The starting design was a 63-residue minibinder that laid two helices against a bacterial phosphoesterase.

Target sequence: MRVIVISDTHGNYPALEKVFMRNTDADWLIHLGDGERELDRFVVSHPELSQKIIHVAGNCDYNSLSPEHFILPLPGGHRILATHGHLYGVNSSRERLKMLARANKCDIILFGHTHERFECTENGFKIMNPGSASCPRDGRPPSFGHIDISPAGIVLNIVSI

Starting binder sequence: QSDAENFRQRILSIVARNTYLIDRFPEDKVAVARLYRASINLFRAIGEDAGVREYTERLRASQ

The predicted pose of the binder on its target:
């Protein structure tokens, strides 16, 4: 199983389209927020992909119909918590995210908002921020996330666009 | 909620967003038709026959 994760596209439709169109064979295409306008444009252009697309609302997604977090069950008993993170103090720590993930039996945590790549395994969680696809704040190129789930385990990768 | 009910709720939220996009861009007849067809297929995937009938009629009326 493959999951593609993008975040904080902030008006960069070409980056969003490039990542998603090169990964249409993925099982899930997740947008972690702060890019609803270009995601809506993408869905209008490619509505057949809408069932593969998950979106959570970021702090810049005004009046969004999307939830602020999403729980995605996966094969092998794995569960993703996906959120933009702005409501959970992610600039300071991941502790509130870990509390929410534990309450929902999630072992994978995806967040955005900081525009900084992050990847770690801690306290039974695999945690990733794919960075910003548009305006990273960590001195690295724009990026997206790539999750592979197999009987061999879960592999998280952050990939430059 | 069960995984099946969570799947159903996700499908319904996708249809709701597709409907919002149709209402926002009604003049793009090609996009409207594609969004309705995608939504009809989603209703079929969850066995929602009333949604299939309603959105089929909406598609015809929009063209």
């Amino acid at each position: 199983m493959r999951v593609i994760v993008i975040s904080d596209t902030h008006g960069n439709y070409p980056a969003l389209e490039k990542v998603f169109m090169r990964n249409t064979d993925a099982d899930w295409l997740i947008h972690l927020g702060d890019g609803e306008r270009e995601l809506d444009r993408f869905v209008v252009s490619h509505p057949e992909l809408s069932q593969k697309i998950i979106h959570v609302a970021g702090n810049c997604d005004y009046n969004s119909l999307s939830p602020e977090h999403f729980i995605l069950p996966l094969p092998g008993g794995h569960r993703i918590l996906a959120t933009h993170g702005h409501l959970y103090g992610v600039n300071s720590s991941r502790e509130r995210l870990k509390m929410l993930a534990r309450a929902n039996k999630c072992d994978i945590i995806l967040f955005g908002h900081t525009h900084e790549r992050f990847e770690c395994t801690e306290n039974g969680f695999k945690i990733m921020n794919p960075g910003s696809a548009s305006c990273p704040r960590d001195g690295r190129p724009p990026s997206f996330g790539h999750i592979d789930i197999s009987p061999a385990g879960i592999v998280l990768n952050i990939v430059s666009i | 909620q069960s995984d099946a009910e969570n799947f159903r709720q996700r499908i319904l939220s996708i249809v709701a967003r597709n409907t919002y996009l149709i209402d926002r861009f009604p003049e793009d007849k090609v996009a409207v038709a594609r969004l309705y067809r995608a939504s009809i297929n989603l209703f079929r995937a969850i066995g929602e026959d009333a949604g299939v009938r309603e959105y089929t009629e909406r598609l015809r009326a929009s063209q």

All structures and binding outcomes described here were computed, and none was measured in an assay.

Along the binder's first helix, Asp3 and Arg10 met the target's strands, Ile14 rested against target Ser50 and Gln51, and Arg17 formed salt bridges with target Glu36 and Asp40. Binder Leu21 and Phe25 covered a helical patch around target Val44, while Arg34, Leu35 and Ala38 of the second helix gathered around target Pro47. Each candidate was made from, and compared with, the best design so far, called the parent sequence.

Given I14Q+A31V, the first candidate was expected to roughly equal the parent sequence in binding the target. Glutamine at binder position 14 kept the contact with target Ser50 but lost Gln51, while valine in the second helix settled against target Val44, which alanine had only grazed. A loss and a gain may have cancelled, although the pair alone could not show this. Neither substitution was kept.

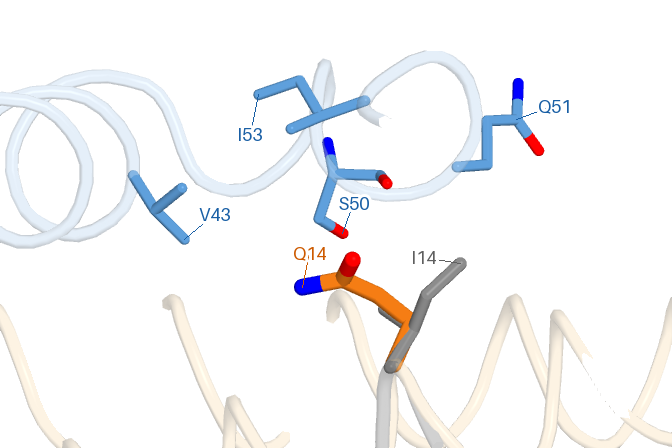
Close-up of I14Q, with the old side chain in gray, the new one in orange, and target Val43, Ser50, Gln51 and Ile53 in blue. The close-ups each come from a single predicted structure, whose polar contacts are dashed; only those that persist from model to model count as bonds in the text.

When it came to I14M, predicted binding got worse. Isoleucine had lain against target Ser50 and Gln51, but the methionine variant could not be placed reliably, leaving its contacts unknown. Both residues are hydrophobic, so the compact, branched shape of isoleucine may have mattered. The starting design remained the parent sequence.

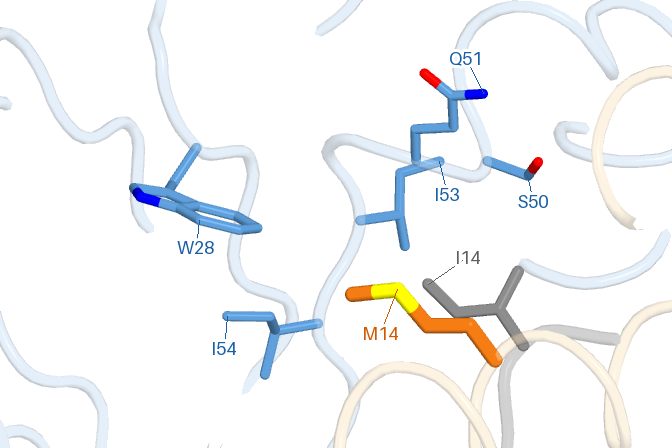
I14M beside target Trp28, Ser50, Gln51, Ile53 and Ile54.

When introduced into this binder, R34I greatly improved predicted binding. From the second helix, arginine had touched target Pro47, hydrogen-bonded to the Ser45 backbone and formed a salt bridge with Glu48. Isoleucine kept only the Pro47 contact. Elsewhere, binder Asn6 reached target Ile71, and binder Ile14 left target Ser50. Exposed polar interactions compete with water and often yield little, so a less flexible side chain against the proline ring was plausibly the better bargain. This candidate became the parent sequence.

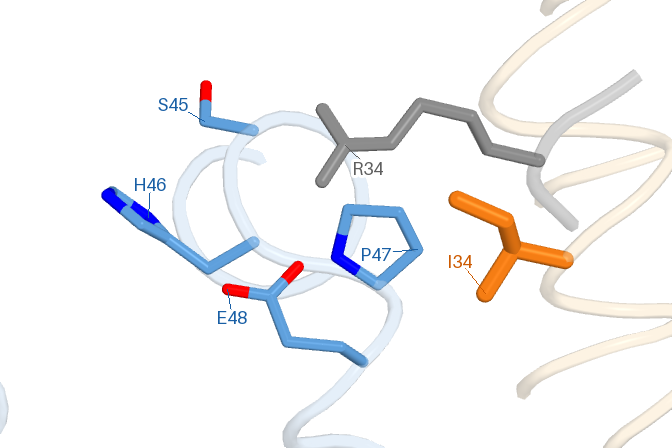
R34I beside target Ser45, His46, Pro47 and Glu48.

In the F25H variant, the binder's modelled hold on the target was far weaker. Phe25, in the loop between the binder's helices, had leaned on target Val44, and with histidine no dependable binding arrangement emerged. The more polar ring may have been a poor partner for valine in this background. The substitution was dropped.

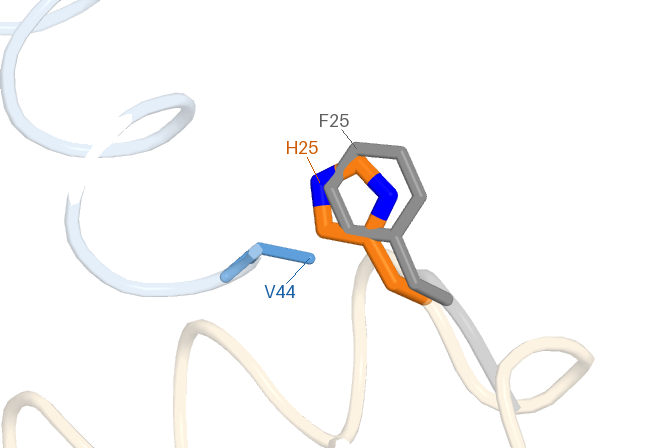
F25H beside target Val44.

Given F25S+A31V, the candidate was expected to surpass the parent sequence in binding. Serine gave up the binder loop's contact with target Val44, but Val31 fitted against both Val44 and Pro47, which alanine had scarcely reached. Binder Phe7 also replaced Arg10 against target Trp28, and binder Asn18 gained a hydrogen bond to target Ser50. Valine may have taken over the hydrophobic role of the lost ring, though neither substitution could be credited alone. Both were carried forward.

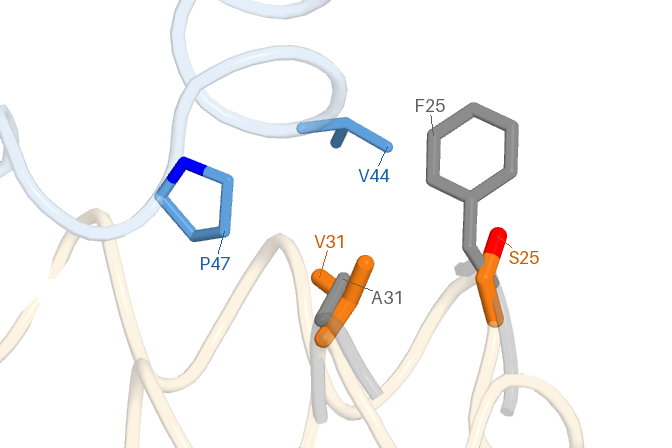
F25S+A31V beside target Val44 and Pro47.

With R24K, computed binding got much worse. Neither arginine nor lysine at this first-helix position held a lasting contact with the target, so local contacts did not explain the result. Farther away, binder Arg17 lost its contact with target Val43 and its hydrogen bond to the Ser50 backbone, and binder Arg10 displaced Phe7 at target Trp28. Conserving charge was not enough, and Arg24 stayed.

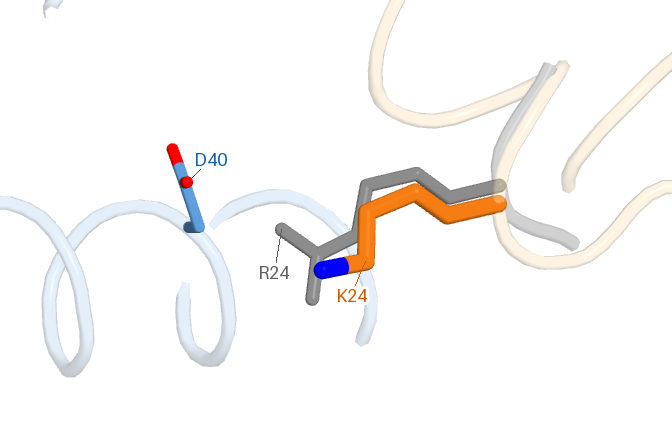
R24K beside target Asp40.

Introduced together, I14Q+L35N severely impaired predicted binding. In the parent sequence, Ile14 touched target Gln51 and Leu35 touched target Pro47, but the candidate had no trustworthy placement. Each helix had traded a hydrophobic side chain for an amide, which is costly to bury without hydrogen-bond partners. Either change could have been responsible, and both were discarded.

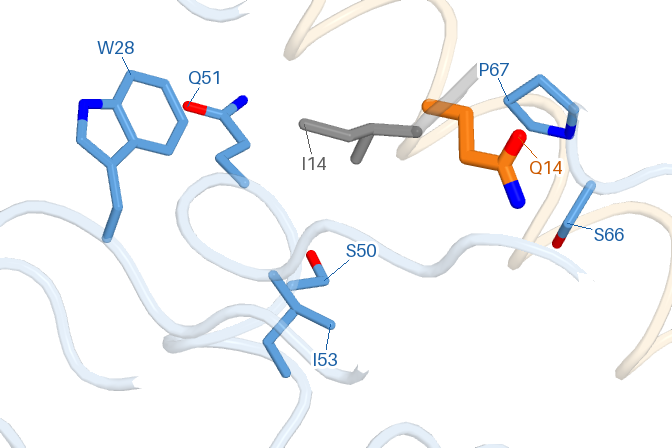
I14Q among target Trp28, Ser50, Gln51, Ile53, Ser66 and Pro67.

In the S2D+R17T variant, the binder's grip was predicted to be far weaker. Binder Ser2 had only brushed target Arg79, whereas binder Arg17 had lain along target Val43 and Ile53 and hydrogen-bonded to the backbone of Ser50 and Ile53. The new complex was too uncertain to interpret. Threonine lacks arginine's reach, making R17T the likelier cause, although it was not tested alone. The parent sequence was retained.

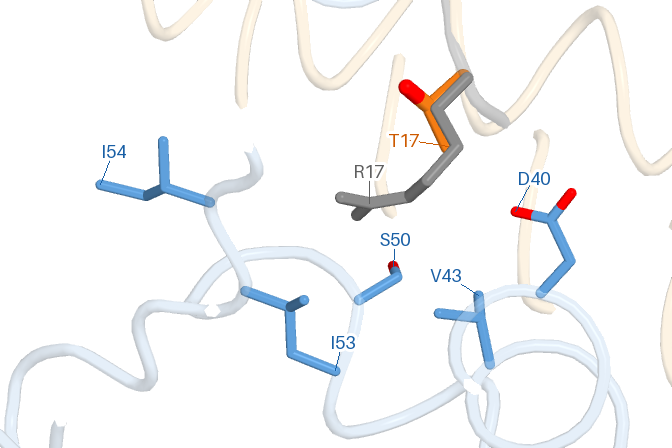
R17T, with the variant laid onto the earlier design's pose, near target Asp40, Val43, Ser50, Ile53 and Ile54.

Given I14Q alone, the candidate was expected to fall far short of the parent sequence in binding. Isoleucine's contact with target Gln51 gave way to an unresolved interface, and the substitution was rejected. Glutamine could therefore do great harm without L35N. Yet it had been tolerated alongside A31V in the starting design, which suggests that its cost depended on the rest of the interface.

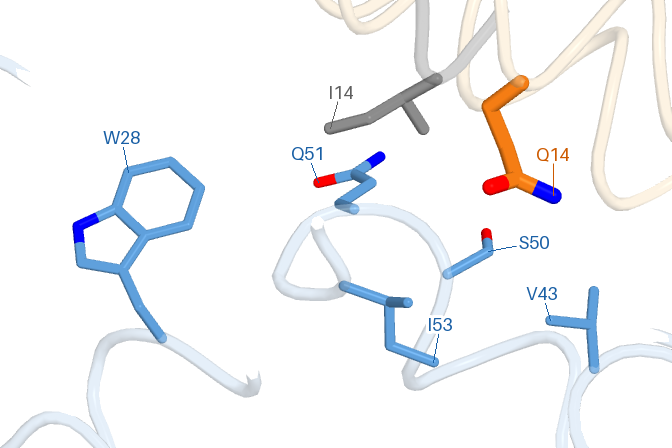
I14Q among target Trp28, Val43, Ser50, Gln51 and Ile53.

As for N6A+I14A, modelled binding got much worse. Binder Asn6 had rested on target Ile71 and Pro73, and binder Ile14 on target Gln51. With both shortened, the binder found no well-defined seat. Alanine favors helices, so lost contact surface seemed a likelier cause than a weakened helix, but the two positions could not be separated. Neither change was kept.

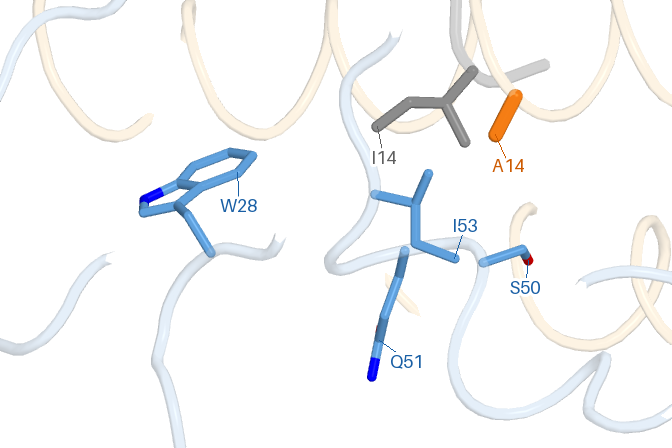
I14A beside target Trp28, Ser50, Gln51 and Ile53.

When introduced into the first helix, R10V improved predicted binding. Arginine had contacted only target Phe70, whereas valine nestled among Ile54, Phe70 and Leu72 on the target's strands. Binder Phe7 also gained target Pro73 and binder Ser13 gained target Pro67, although binder Arg17 lost target Val43. A small nonpolar side chain probably suited this hydrophobic patch better than a long, charged one, and may have let the helix sit closer. This candidate became the parent sequence.

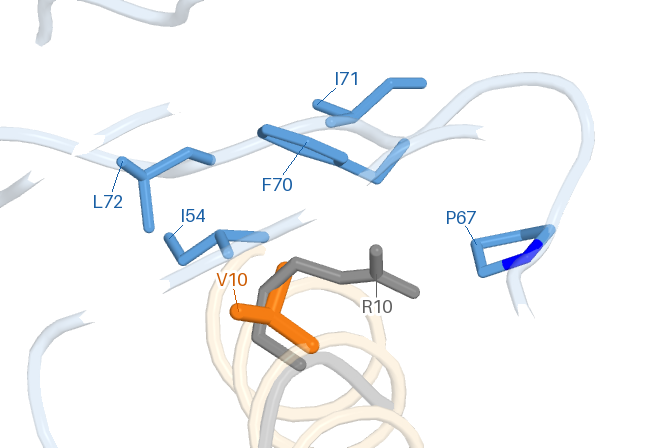
R10V among target Ile54, Pro67, Phe70, Ile71 and Leu72.

In the I34T variant, the binder's computed hold was essentially unchanged. Threonine kept the contact with target Pro47 and added Glu48, while binder Arg24 lost the salt bridge to target Asp40 that it now made in the parent sequence. Threonine and isoleucine both branch at the beta carbon, so compact shape may have counted for more here than strict hydrophobicity. Ile34 was retained.

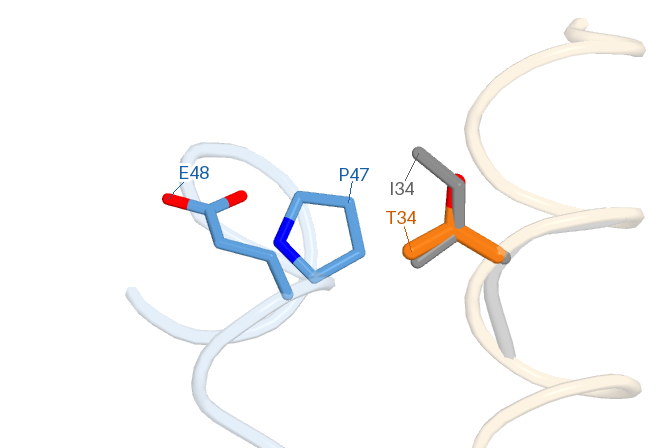
I34T beside target Pro47 and Glu48.

Given D3M+S13Y, the candidate was expected to bind about as well as the parent sequence. Methionine lay against target Pro73, Gly77 and Arg79 but gave up aspartate's salt bridge to Arg79. Tyrosine spread beyond serine's contact with target Pro67 to Ile54, His55, Leu65 and Ser66. Binder Asn6 and the Gln1 backbone gained hydrogen bonds to target Arg79, and binder Val10 reached target Trp28, while binder Arg17 ceased to lie against target Ile53. The broader interface brought no net benefit, perhaps because the losses offset the gains, and the pair was not adopted.

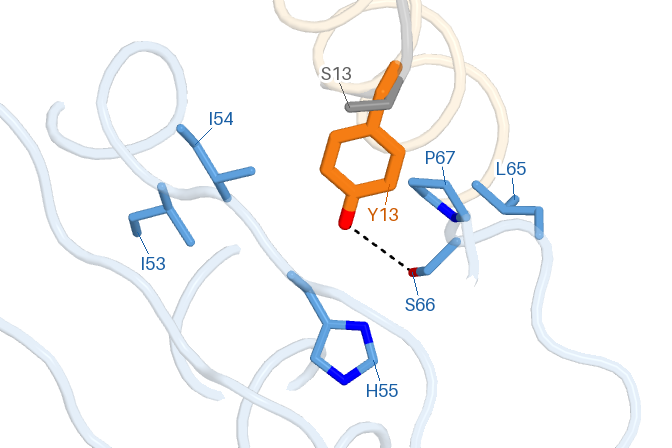
S13Y among target Ile53, Ile54, His55, Leu65, Ser66 and Pro67.

When it came to I11A, predicted binding stayed about where it was. Ile11 of the binder's first helix had only skimmed target Trp28, and alanine made no persistent contact. The position apparently lay at the rim of the interface, where there was little to lose. The parent sequence stood.

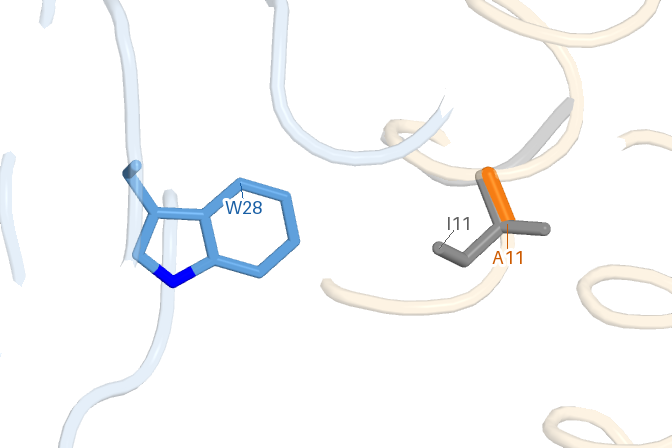
I11A beside target Trp28.

Introduced into the second helix, L35K+A38G impaired modelled binding. Lysine preserved leucine's contact with target Pro47 and added Val43, while glycine, like alanine, made only glancing contact near target Gln51. Binder Arg17 turned from target Ile53 to salt bridges with Glu36 and Asp40, binder Ser13 lost target Pro67, and binder Ile14 gained target Ile54. A charge beside nonpolar residues, or a helix loosened by glycine, could have outweighed the new interactions. The pair was rejected.

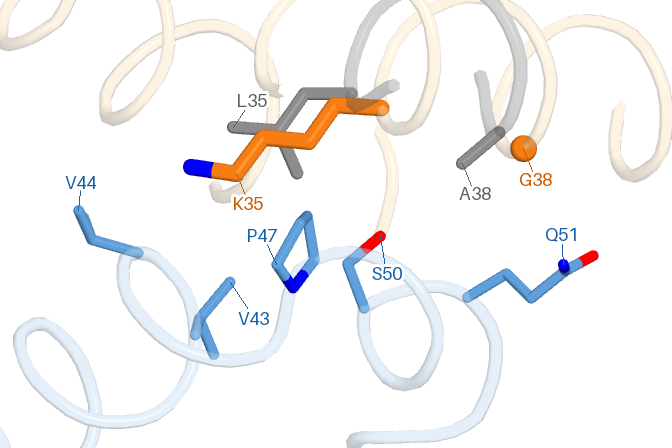
L35K+A38G beside target Val43, Val44, Pro47, Ser50 and Gln51.

In the F7V variant, the binder's predicted hold was about the same. Phenylalanine in the first helix had spanned target Trp28 and Pro73, and valine reached only Pro73. The contact between the aromatic rings thus appeared dispensable, but with nothing gained, Phe7 remained.

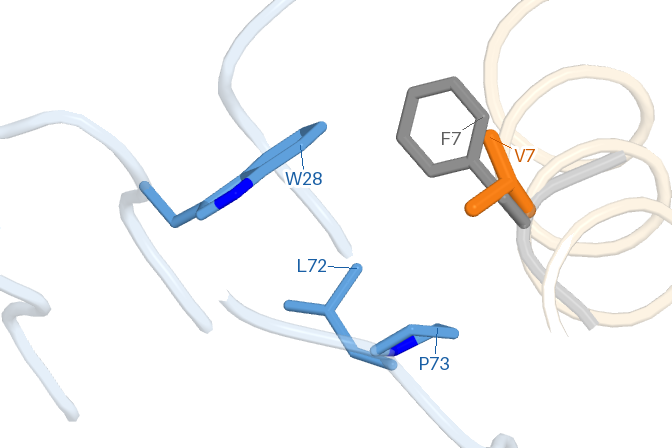
F7V beside target Trp28, Leu72 and Pro73.

Given F7Y, the candidate was expected to roughly match the parent sequence in binding. Tyrosine met target Trp28 and Pro73 just as phenylalanine had, and its hydroxyl found no new partner on the target. The position seemed to accept side chains of varied size, and the parent sequence was again unchanged.

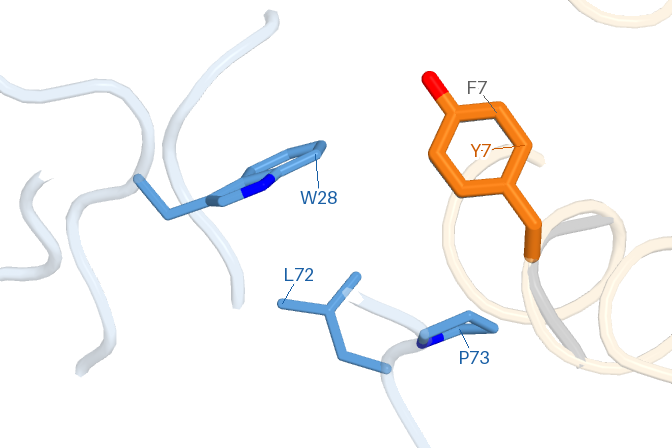
F7Y beside target Trp28, Leu72 and Pro73.

With V10E, computed binding got far worse. Glutamate kept valine's contact with target Phe70 but lost Ile54 and Leu72. Nearby, binder Asp3 no longer rested on target Pro73, and binder Asn6 left target Ile71 and Pro73. Both charged residues tried at position 10 had now fared worse than valine, consistent with a hydrophobic patch that makes charge costly to bury. Val10 was kept.

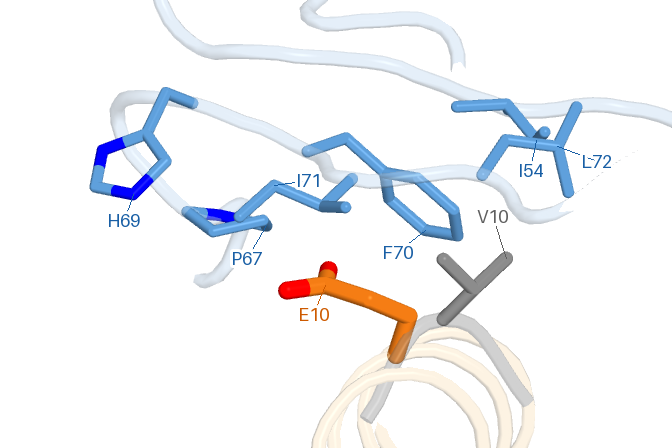
V10E among target Ile54, Pro67, His69, Phe70, Ile71 and Leu72.

The best design of the series carried R10V+F25S+A31V+R34I. It was predicted to bind far better than the starting design, and its interface was modelled with confidence.

Final binder sequence: QSDAENFRQVILSIVARNTYLIDRSPEDKVVVAILYRASINLFRAIGEDAGVREYTERLRASQ

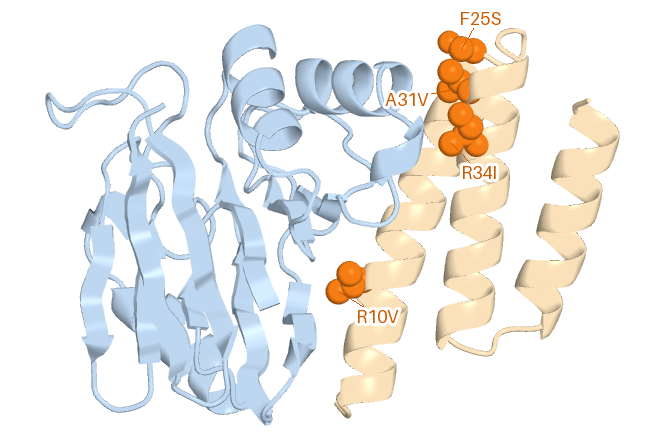
The whole final complex, with the target in pale blue, the binder in pale orange, and side chains that differ from the start as orange spheres.

Taken together, the predictions favored compact, uncharged side chains on two patches of this target. The strand patch of Ile54, Phe70 and Leu72 was best served by valine at binder position 10. The target's helical patch around Val44 and Pro47 was covered by binder Leu21, Val31, Ile34 and Leu35, with threonine about as good at position 34. Val31 was favored in combination with Ser25. Between the patches, the predictions favored keeping binder Ile14 against target Gln51 and, on less direct evidence, binder Arg17 within reach of the target backbone at Ile53. They also preferred arginine to lysine at binder position 24, although its salt bridge to target Asp40 appeared dispensable.

Binder positions 7 and 11, and positions 3 and 13 changed together, accepted substitutions without predicted gain. The changes to avoid were a charge at position 10, any of the tested replacements for Ile14, and histidine alone in place of Phe25. Polar or charged residues at position 35 and glycine at position 38 were also suspect, though tested only in pairs. Overall, the predictions rewarded side chains that matched the shape and polarity of their patch more consistently than they rewarded added contacts or salt bridges.